# Designing a nanobody against a ribonuclease HI family protein

The target, a ribonuclease HI family protein from Spirochaetota: MYVDGASKGNPGPAGIGIVIYDGDDRLVGKVSAYIGKKTNNQAEYSALLRAIQLALYFKTKTLKIRSDSELVVRQLTGEYQVSNANIKKLYERVMELKKQIPNVKIEHVMRNFNEKADFLAKKAADKKDKIR

The starting nanobody, numbered sequentially along its chain: QVQLQESGGGSVQAGGSLRLSCVASGSTSLIIATDWYRQAPGKQRELVAGIDDDGRITYGDFVKGRFTISRDNAKNTVYLQMDSLKPEDTAVYYCAATARLTPDETMEYWGHGTQVTVSS

Structure prediction before any mutation:
Amino acid sequence: MYVDGASKGNPGPAGIGIVIYDGDDRLVGKVSAYIGKKTNNQAEYSALLRAIQLALYFKTKTLKIRSDSELVVRQLTGEYQVSNANIKKLYERVMELKKQIPNVKIEHVMRNFNEKADFLAKKAADKKDKIR
Amino acid sequence: QVQLQESGGGSVQAGGSLRLSCVASGSTSLIIATDWYRQAPGKQRELVAGIDDDGRITYGDFVKGRFTISRDNAKNTVYLQMDSLKPEDTAVYYCAATARLTPDETMEYWGHGTQVTVSS
Repeated sequence: MYVDGASKGNPGPAGIGIVIYDGDDRLVGKVSAYIGKKTNNQAEYSALLRAIQLALYFKTKTLKIRSDSELVVRQLTGEYQVSNANIKKLYERVMELKKQIPNVKIEHVMRNFNEKADFLAKKAADKKDKIR
Repeated sequence: QVQLQESGGGSVQAGGSLRLSCVASGSTSLIIATDWYRQAPGKQRELVAGIDDDGRITYGDFVKGRFTISRDNAKNTVYLQMDSLKPEDTAVYYCAATARLTPDETMEYWGHGTQVTVSS
């Protein structure tokens, strides 16, 4: 899964985008969601959290999550500490749910390899009305 | 979950016709739109036609009245009638369904695709 979060301001109207590929790298789904007024980092964590929730719903045993947020990836791999109270709550929820999936890798990717997820997140953040 | 199965692809001569079917199963009541896309080798996927739950229809500019999208709600099936086919219509045709999971969240589901080949 490729994930991204975007906000129009920090904080501001925010959205998440998720692009889902199967084990043969076939596109099988896309998710776009408005998540309310959030900071950029809250949106990035929310995208990751939603991706893990979807993987649990699909009963996935091996999950790869790719994000263009180096901060979030390094916090989730244990390389950086999480001190912000609002971010720490999201971090803890991600870590709790991650334990329910046998094999999870969270990897950083360059922004130019995450353009589809970025588009979905920005589209959701731009629409305060229904998402088509 | 929604699962999509395309059928009706194949090979035809230029000027011929094909009818594609997209059958949806699973949580089909959540579907708010169904679209046909196509992708030729080395090209980006492009919208061919779409139909929403209000019956609103959209066509790609290249269609120019040659294709018709329709829906049979009793069978959970969306059709693409393709007439006056040209060699440049050769592509893999994909069905995609958009479901509204919550007022703030949508999910697109994608089928496996069906090959359409139009010979000169």

All structures and binding changes here are computed predictions, not laboratory measurements.

## 1. Binder positions 98 and 101

What would you expect isoleucine in place of Thr98, with arginine in place of Leu101, to do to binding?

Prediction: Probably weaken it greatly. The starting design remains the parent, the best so far.

In CDR3, Thr98 has no stable contact and Leu101 grazes the target's Arg50. The variant has no reliable pose. Repulsion between arginines is plausible, but either mutation could be responsible.

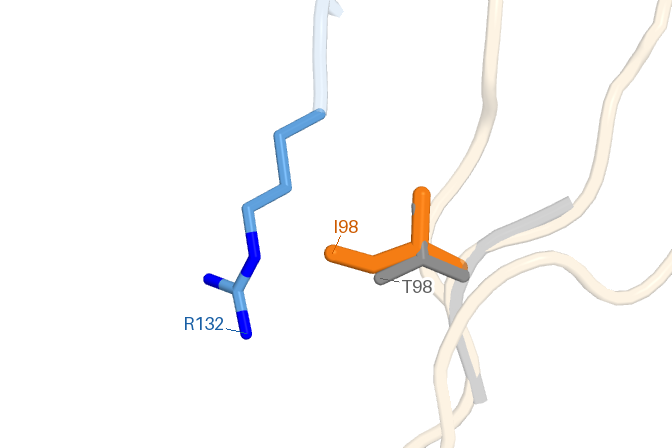
Isoleucine in place of Thr98, laid onto the parent's pose near target Arg132, with the old side chain gray, the new orange and target residues blue. In every panel, a dashed line is a polar contact in that particular model; the description keeps to bonds found in a majority of the models.

## 2. Binder positions 33 and 100

How do isoleucine in place of Ala33 and lysine in place of Arg100 affect complex formation?

Prediction: It is favoured, and this variant becomes the parent.

Neither original residue holds a steady contact, nor does Lys100. In CDR1, Ile33 reaches the target's Ile131, while the binder's Met107 loses the target's Phe58. The new hydrophobic pairing may explain the gain, though it is not tested alone.

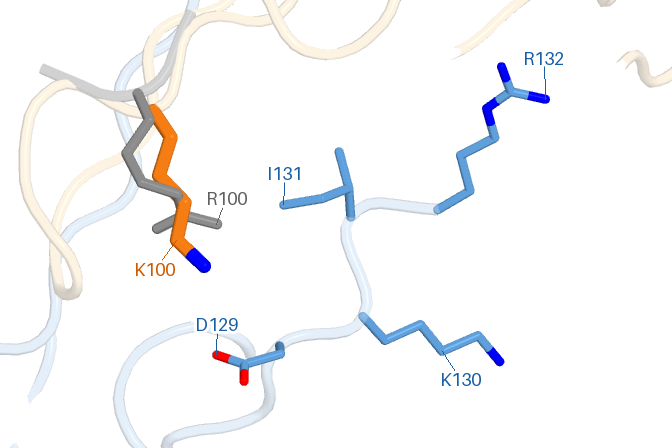
Lysine in place of Arg100, with target residues Asp129 to Arg132.

## 3. Binder positions 50 and 104

Where does glutamine in place of Gly50, with glutamate in place of Asp104, belong: stronger binder, weaker binder or no change?

Prediction: Much weaker binder. The parent stays.

Gly50 in CDR2 brushes the target's Arg132. Asp104 in CDR3 lies against the target's Tyr34, their backbones hydrogen-bonded. Both replacements are larger and might crowd the interface, but no dependable pose emerges to show it.

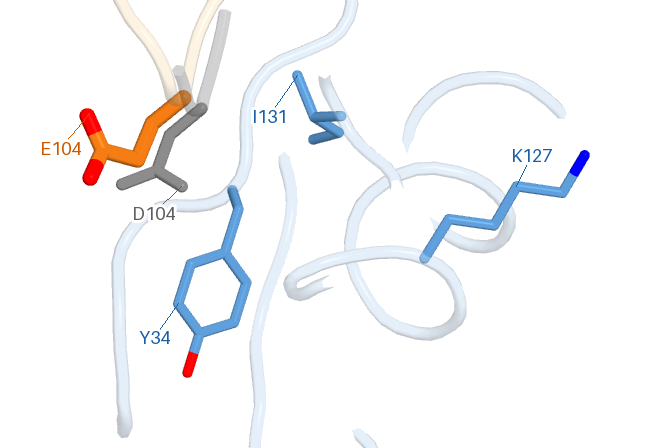
Glutamate in place of Asp104, with target Tyr34, Lys127 and Ile131.

## 4. Binder positions 104 and 105

With proline in place of Asp104 and aspartate in place of Glu105, should the nanobody keep, gain or lose binding?

Prediction: Likely to lose a great deal. The parent stays.

Glu105 rests on the target's Val31 and Ala33 and forms a salt bridge with its Arg50. No convincing pose remains. The shorter aspartate may fall short of Arg50, or proline may distort the backbone pairing with target Tyr34.

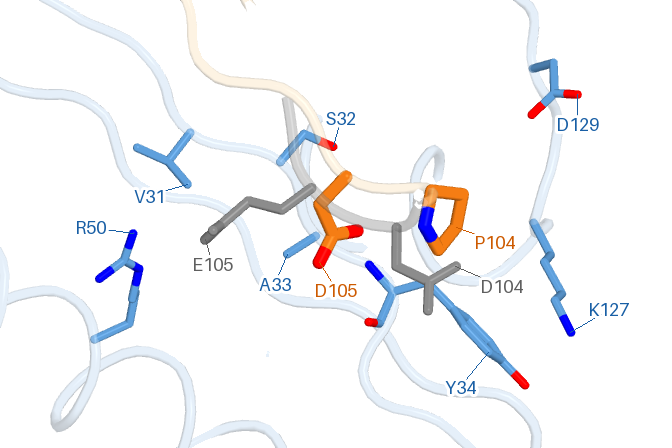
Proline in place of Asp104 and aspartate in place of Glu105, laid onto the parent's pose near target Tyr34 and Arg50.

## 5. Binder positions 101 and 108

What might tyrosine in place of Leu101 and methionine in place of Glu108 do to binding strength?

Prediction: Probably reduce it sharply. Neither is kept.

Glu108 in CDR3 packs against the target's Lys30 and hydrogen-bonds to its backbone. The variant cannot be placed with confidence. Methionine removes a negative charge beside that lysine, while tyrosine adds bulk near target Arg50; either could hurt.

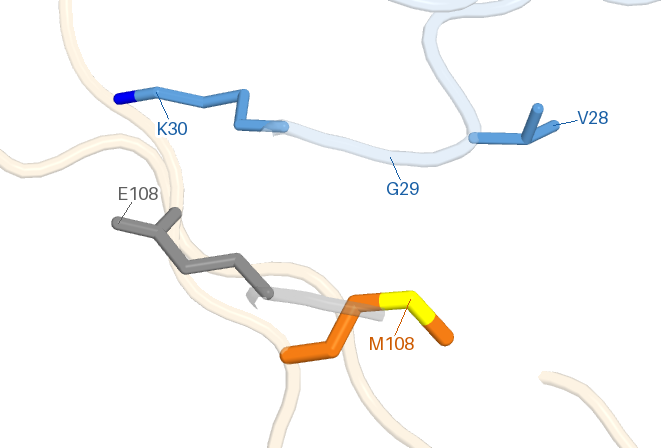
Methionine in place of Glu108, with target Val28, Gly29 and Lys30.

## 6. Binder position 106

What is the outcome for complex formation of lysine in place of Thr106?

Prediction: It is favoured, and Lys106 is carried forward.

This CDR3 position keeps its backbone hydrogen bond with the target's Ser32 and adds a hydrogen bond to the backbone of the target's Lys130. Lysine's long, amine-tipped side chain apparently reaches the target's C-terminal tail where threonine cannot.

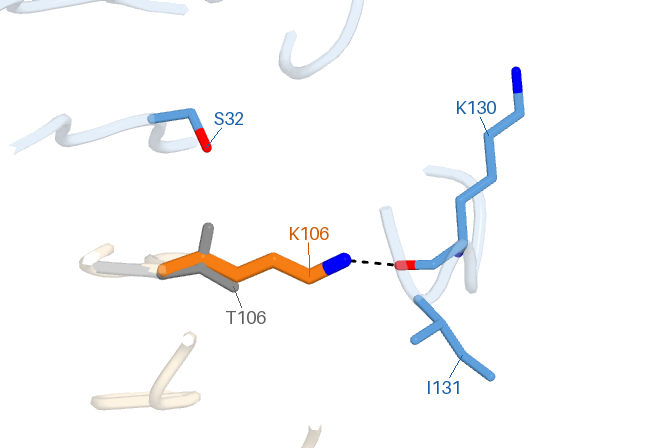
Lysine in place of Thr106, with target Ser32, Lys130 and Ile131.

## 7. Binder positions 101 and 106

Stronger, weaker or unchanged: how would you sort isoleucine in place of both Leu101 and Lys106?

Prediction: Far weaker binder. The parent stays.

No trustworthy pose is found. Leu101 only skims the target's Arg50, whereas Lys106 bonds to the target's tail, something isoleucine's side chain cannot do. That makes position 106 the likelier cause.

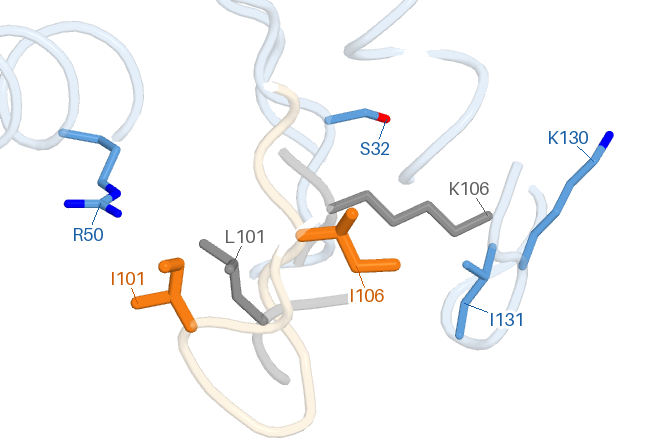
Isoleucine in place of Lys106 and Leu101, with target Ser32, Arg50, Lys130 and Ile131.

## 8. Binder positions 99 and 100

Is a variant with valine in place of Ala99 and arginine in place of Lys100 expected to keep, gain or lose binding?

Prediction: Likely to gain. Both mutations enter the parent.

Position 99 in CDR3 has no steady contact either way. Lys100, by now salt-bridged to the target's Asp129, gives way to an arginine that just grazes the target's Lys130 and Ile131. These contacts do not explain the gain.

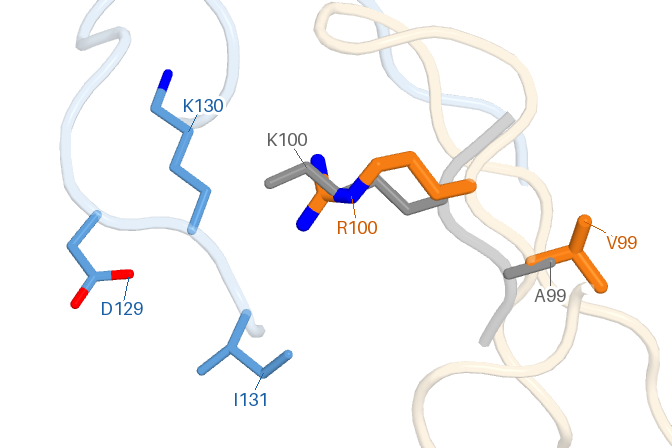
Arginine in place of Lys100 and valine in place of Ala99, with target Asp129, Lys130 and Ile131.

## 9. Binder positions 53 and 104

What do you expect of binding with lysine in place of Asp53 and tyrosine in place of Asp104?

Prediction: Probably weaker. The parent stays.

Tyr104 preserves the contacts with the target's Tyr34 but forfeits the salt bridge Asp104 now makes with its Lys127. In CDR2, position 53 has no lasting contact either way, yet neighbouring Asp52 loses the target's Ile131. Either loss, or added positive charge facing a basic tail, might matter.

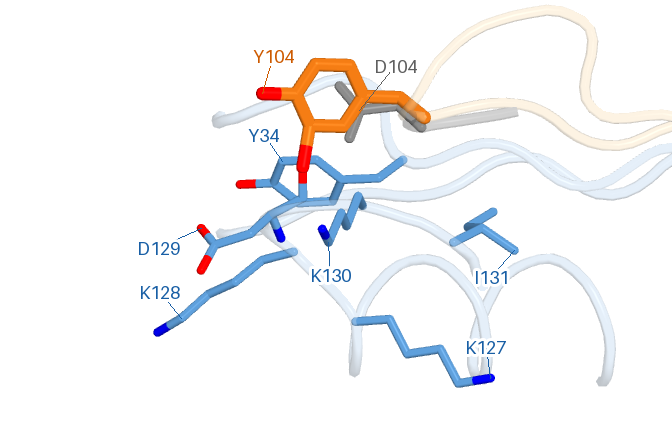
Tyrosine in place of Asp104, with target Tyr34 and Lys127 to Ile131.

## 10. Binder positions 35 and 105

How does complex formation respond to glycine in place of Asp35 and tyrosine in place of Glu105?

Prediction: It is strongly disfavoured. Neither is kept.

Asp35 in CDR1 forms a salt bridge with the target's Arg132, as Glu105 does with its Arg50. Removing both acids plausibly explains why no reliable pose survives, though their shares are unknown.

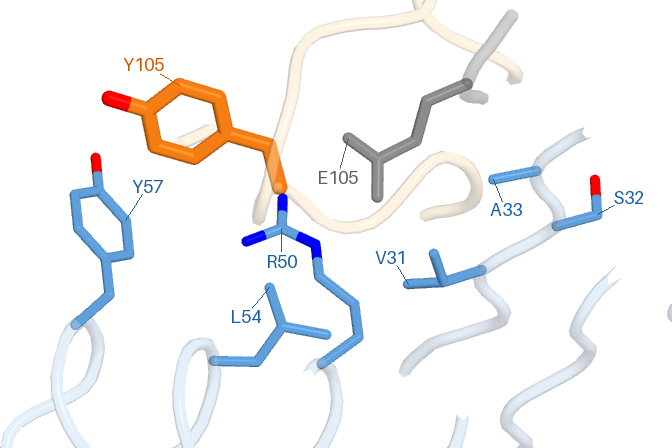
Tyrosine in place of Glu105, laid onto the parent's pose near target Val31, Ala33 and Arg50.

## 11. Binder positions 105 and 107

Which bin suits phenylalanine in place of Glu105 with tyrosine in place of Met107: stronger, weaker or no change?

Prediction: Much weaker binder. The parent stays.

Both original CDR3 side chains lie on the target's Val31. The variant finds no settled pose. Two rigid rings may fit poorly there, and phenylalanine cannot form the salt bridge with target Arg50.

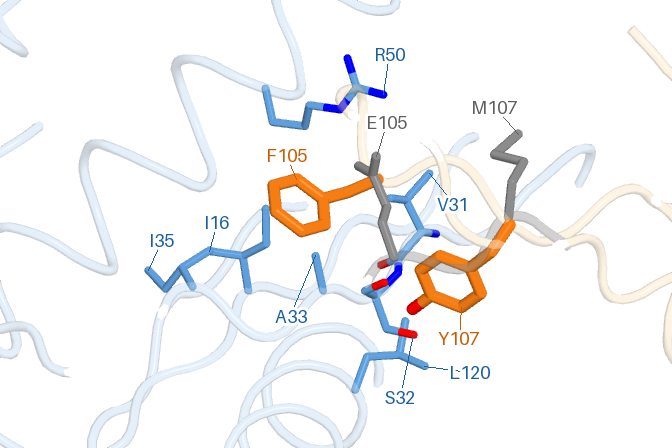
Tyrosine in place of Met107 and phenylalanine in place of Glu105, laid onto the parent's pose near target Val31 and Arg50.

## 12. Binder positions 103 and 104

Would arginine in place of Pro103, with tyrosine in place of Asp104, keep, gain or lose binding?

Prediction: Likely to gain. This variant becomes the parent.

Where Pro103 had no steady contact, arginine forms a salt bridge with the target's Asp129. Tyr104 gives up target Lys127, keeps Tyr34, and packs against Lys128 and Asp129. The binder's Arg100 and Lys106 gain hydrogen bonds to the tail's backbone, although Lys106 nears the like-charged target Lys123 and Asp52 loses target Ile131. Since Tyr104 fared worse alongside Lys53, its value may depend on its partners.

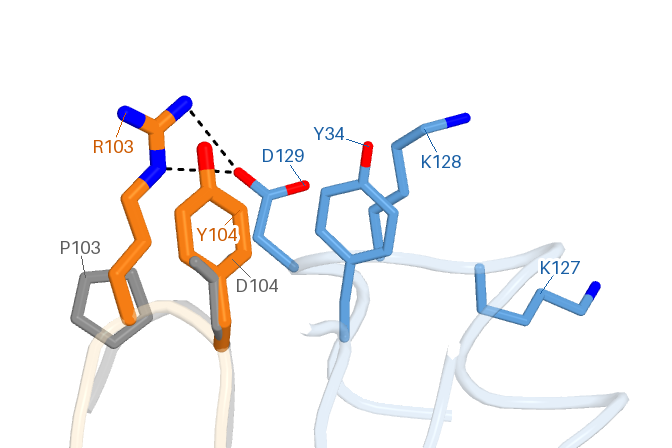
Tyrosine in place of Asp104 and arginine in place of Pro103, with target Tyr34, Lys127, Lys128 and Asp129.

## 13. Binder positions 101 and 102

What should isoleucine in place of Leu101 and serine in place of Thr102 do to binding?

Prediction: Probably little or nothing. The parent stays.

Isoleucine skims the target's Arg50 just as leucine does, and position 102 remains without stable contact. This tolerance suggests that losing Lys106 was the main problem in variant 7.

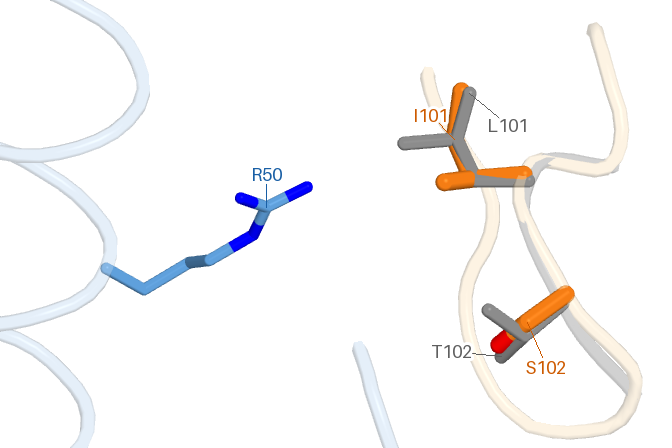
Isoleucine in place of Leu101 and serine in place of Thr102, with target Arg50.

## 14. Binder position 105

What does proline in place of Glu105 mean for complex formation?

Prediction: It is heavily disfavoured. Glu105 stays.

This mutation alone leaves no credible pose. Proline cannot form the salt bridge with target Arg50 and may bend CDR3 away from the target's strand. Every replacement tried here changes glutamate's charge or reach, suggesting both matter.

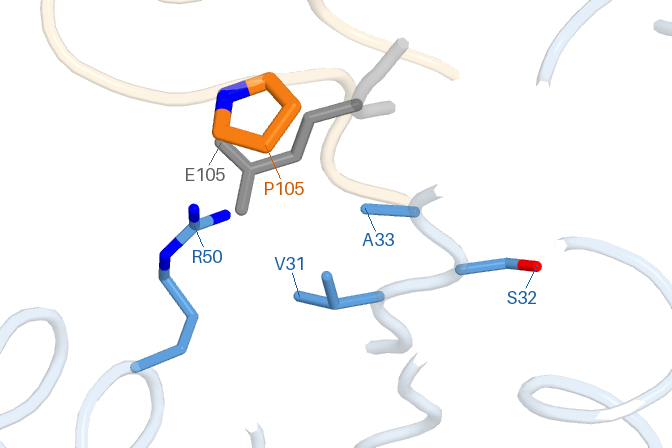
Proline in place of Glu105, with target Val31, Ser32, Ala33 and Arg50.

## 15. Binder positions 33 and 104

How would you classify alanine in place of Ile33 with aspartate in place of Tyr104: stronger, weaker or unchanged?

Prediction: Far weaker binder. The parent stays.

Ala33 keeps the target's Arg132 but loses its Ile131; Asp104 keeps target Tyr34 but loses Lys128 and Asp129. The binder's Ile32 leaves target Ile131, Arg103 loses its salt bridge, and Lys106 shifts its bond to target Arg132. Together, the smaller side chains seem to loosen the hold on the tail.

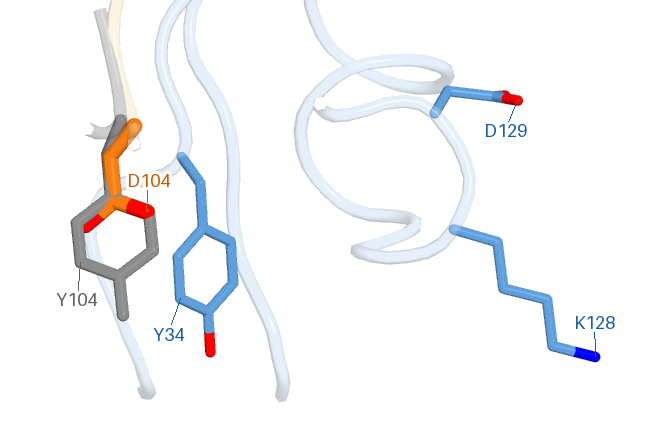
Aspartate in place of Tyr104, with target Tyr34, Lys128 and Asp129.

## 16. Binder positions 100 and 103

Is binding kept, gained or lost with glutamine in place of Arg100 and glycine in place of Arg103?

Prediction: Likely to be lost to a large degree. The parent stays.

Both arginines engage the target's Asp129, Arg100 through a hydrogen bond to its backbone and Arg103 through a salt bridge. Gln100 has no steady contact, Gly103 merely brushes target Lys128, and Tyr104 also loses Asp129. New Lys106 contacts with target Lys130 and Ile131 apparently cannot compensate.

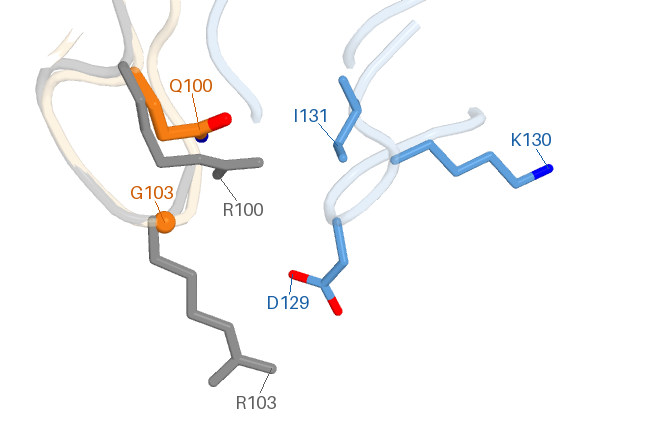
Glutamine in place of Arg100 and glycine in place of Arg103, with target Asp129, Lys130 and Ile131.

## What this target wants

Variant 12 is the best overall, with a confidently modelled interface and far better predicted binding than the start: QVQLQESGGGSVQAGGSLRLSCVASGSTSLIIITDWYRQAPGKQRELVAGIDDDGRITYGDFVKGRFTISRDNAKNTVYLQMDSLKPEDTAVYYCAATVRLTRYEKMEYWGHGTQVTVSS

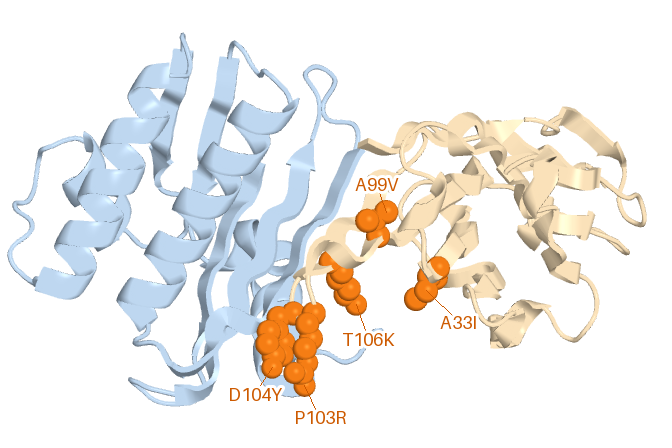
The final complex, target pale blue and binder pale orange, with changed side chains as orange spheres.

The predictions favour a binder whose Tyr104, Lys106, Glu108 and Trp110 pair backbones with the target's Tyr34, Ser32, Lys30 and Val28. Glutamate at 105 has the strongest support, meeting target Arg50, while Met107 covers target Val31. The untested framework residues Gln1 and Arg45 touch the target's Tyr57 and Phe58, and its Leu27, respectively.

They also favour holding the target's tail: arginines at 100 and 103 for Asp129, tyrosine at 104 alongside Arg103, lysine at 106 for the backbone, isoleucines at 32 and 33 for Ile131, and aspartate at 35 for Arg132. Most of this evidence comes from paired mutations, so individual shares remain uncertain.

Conservative changes at 101 and 102 appear tolerated. The predictions argue against replacing Glu105, putting isoleucine at 106, or stripping the side chains that grip the tail.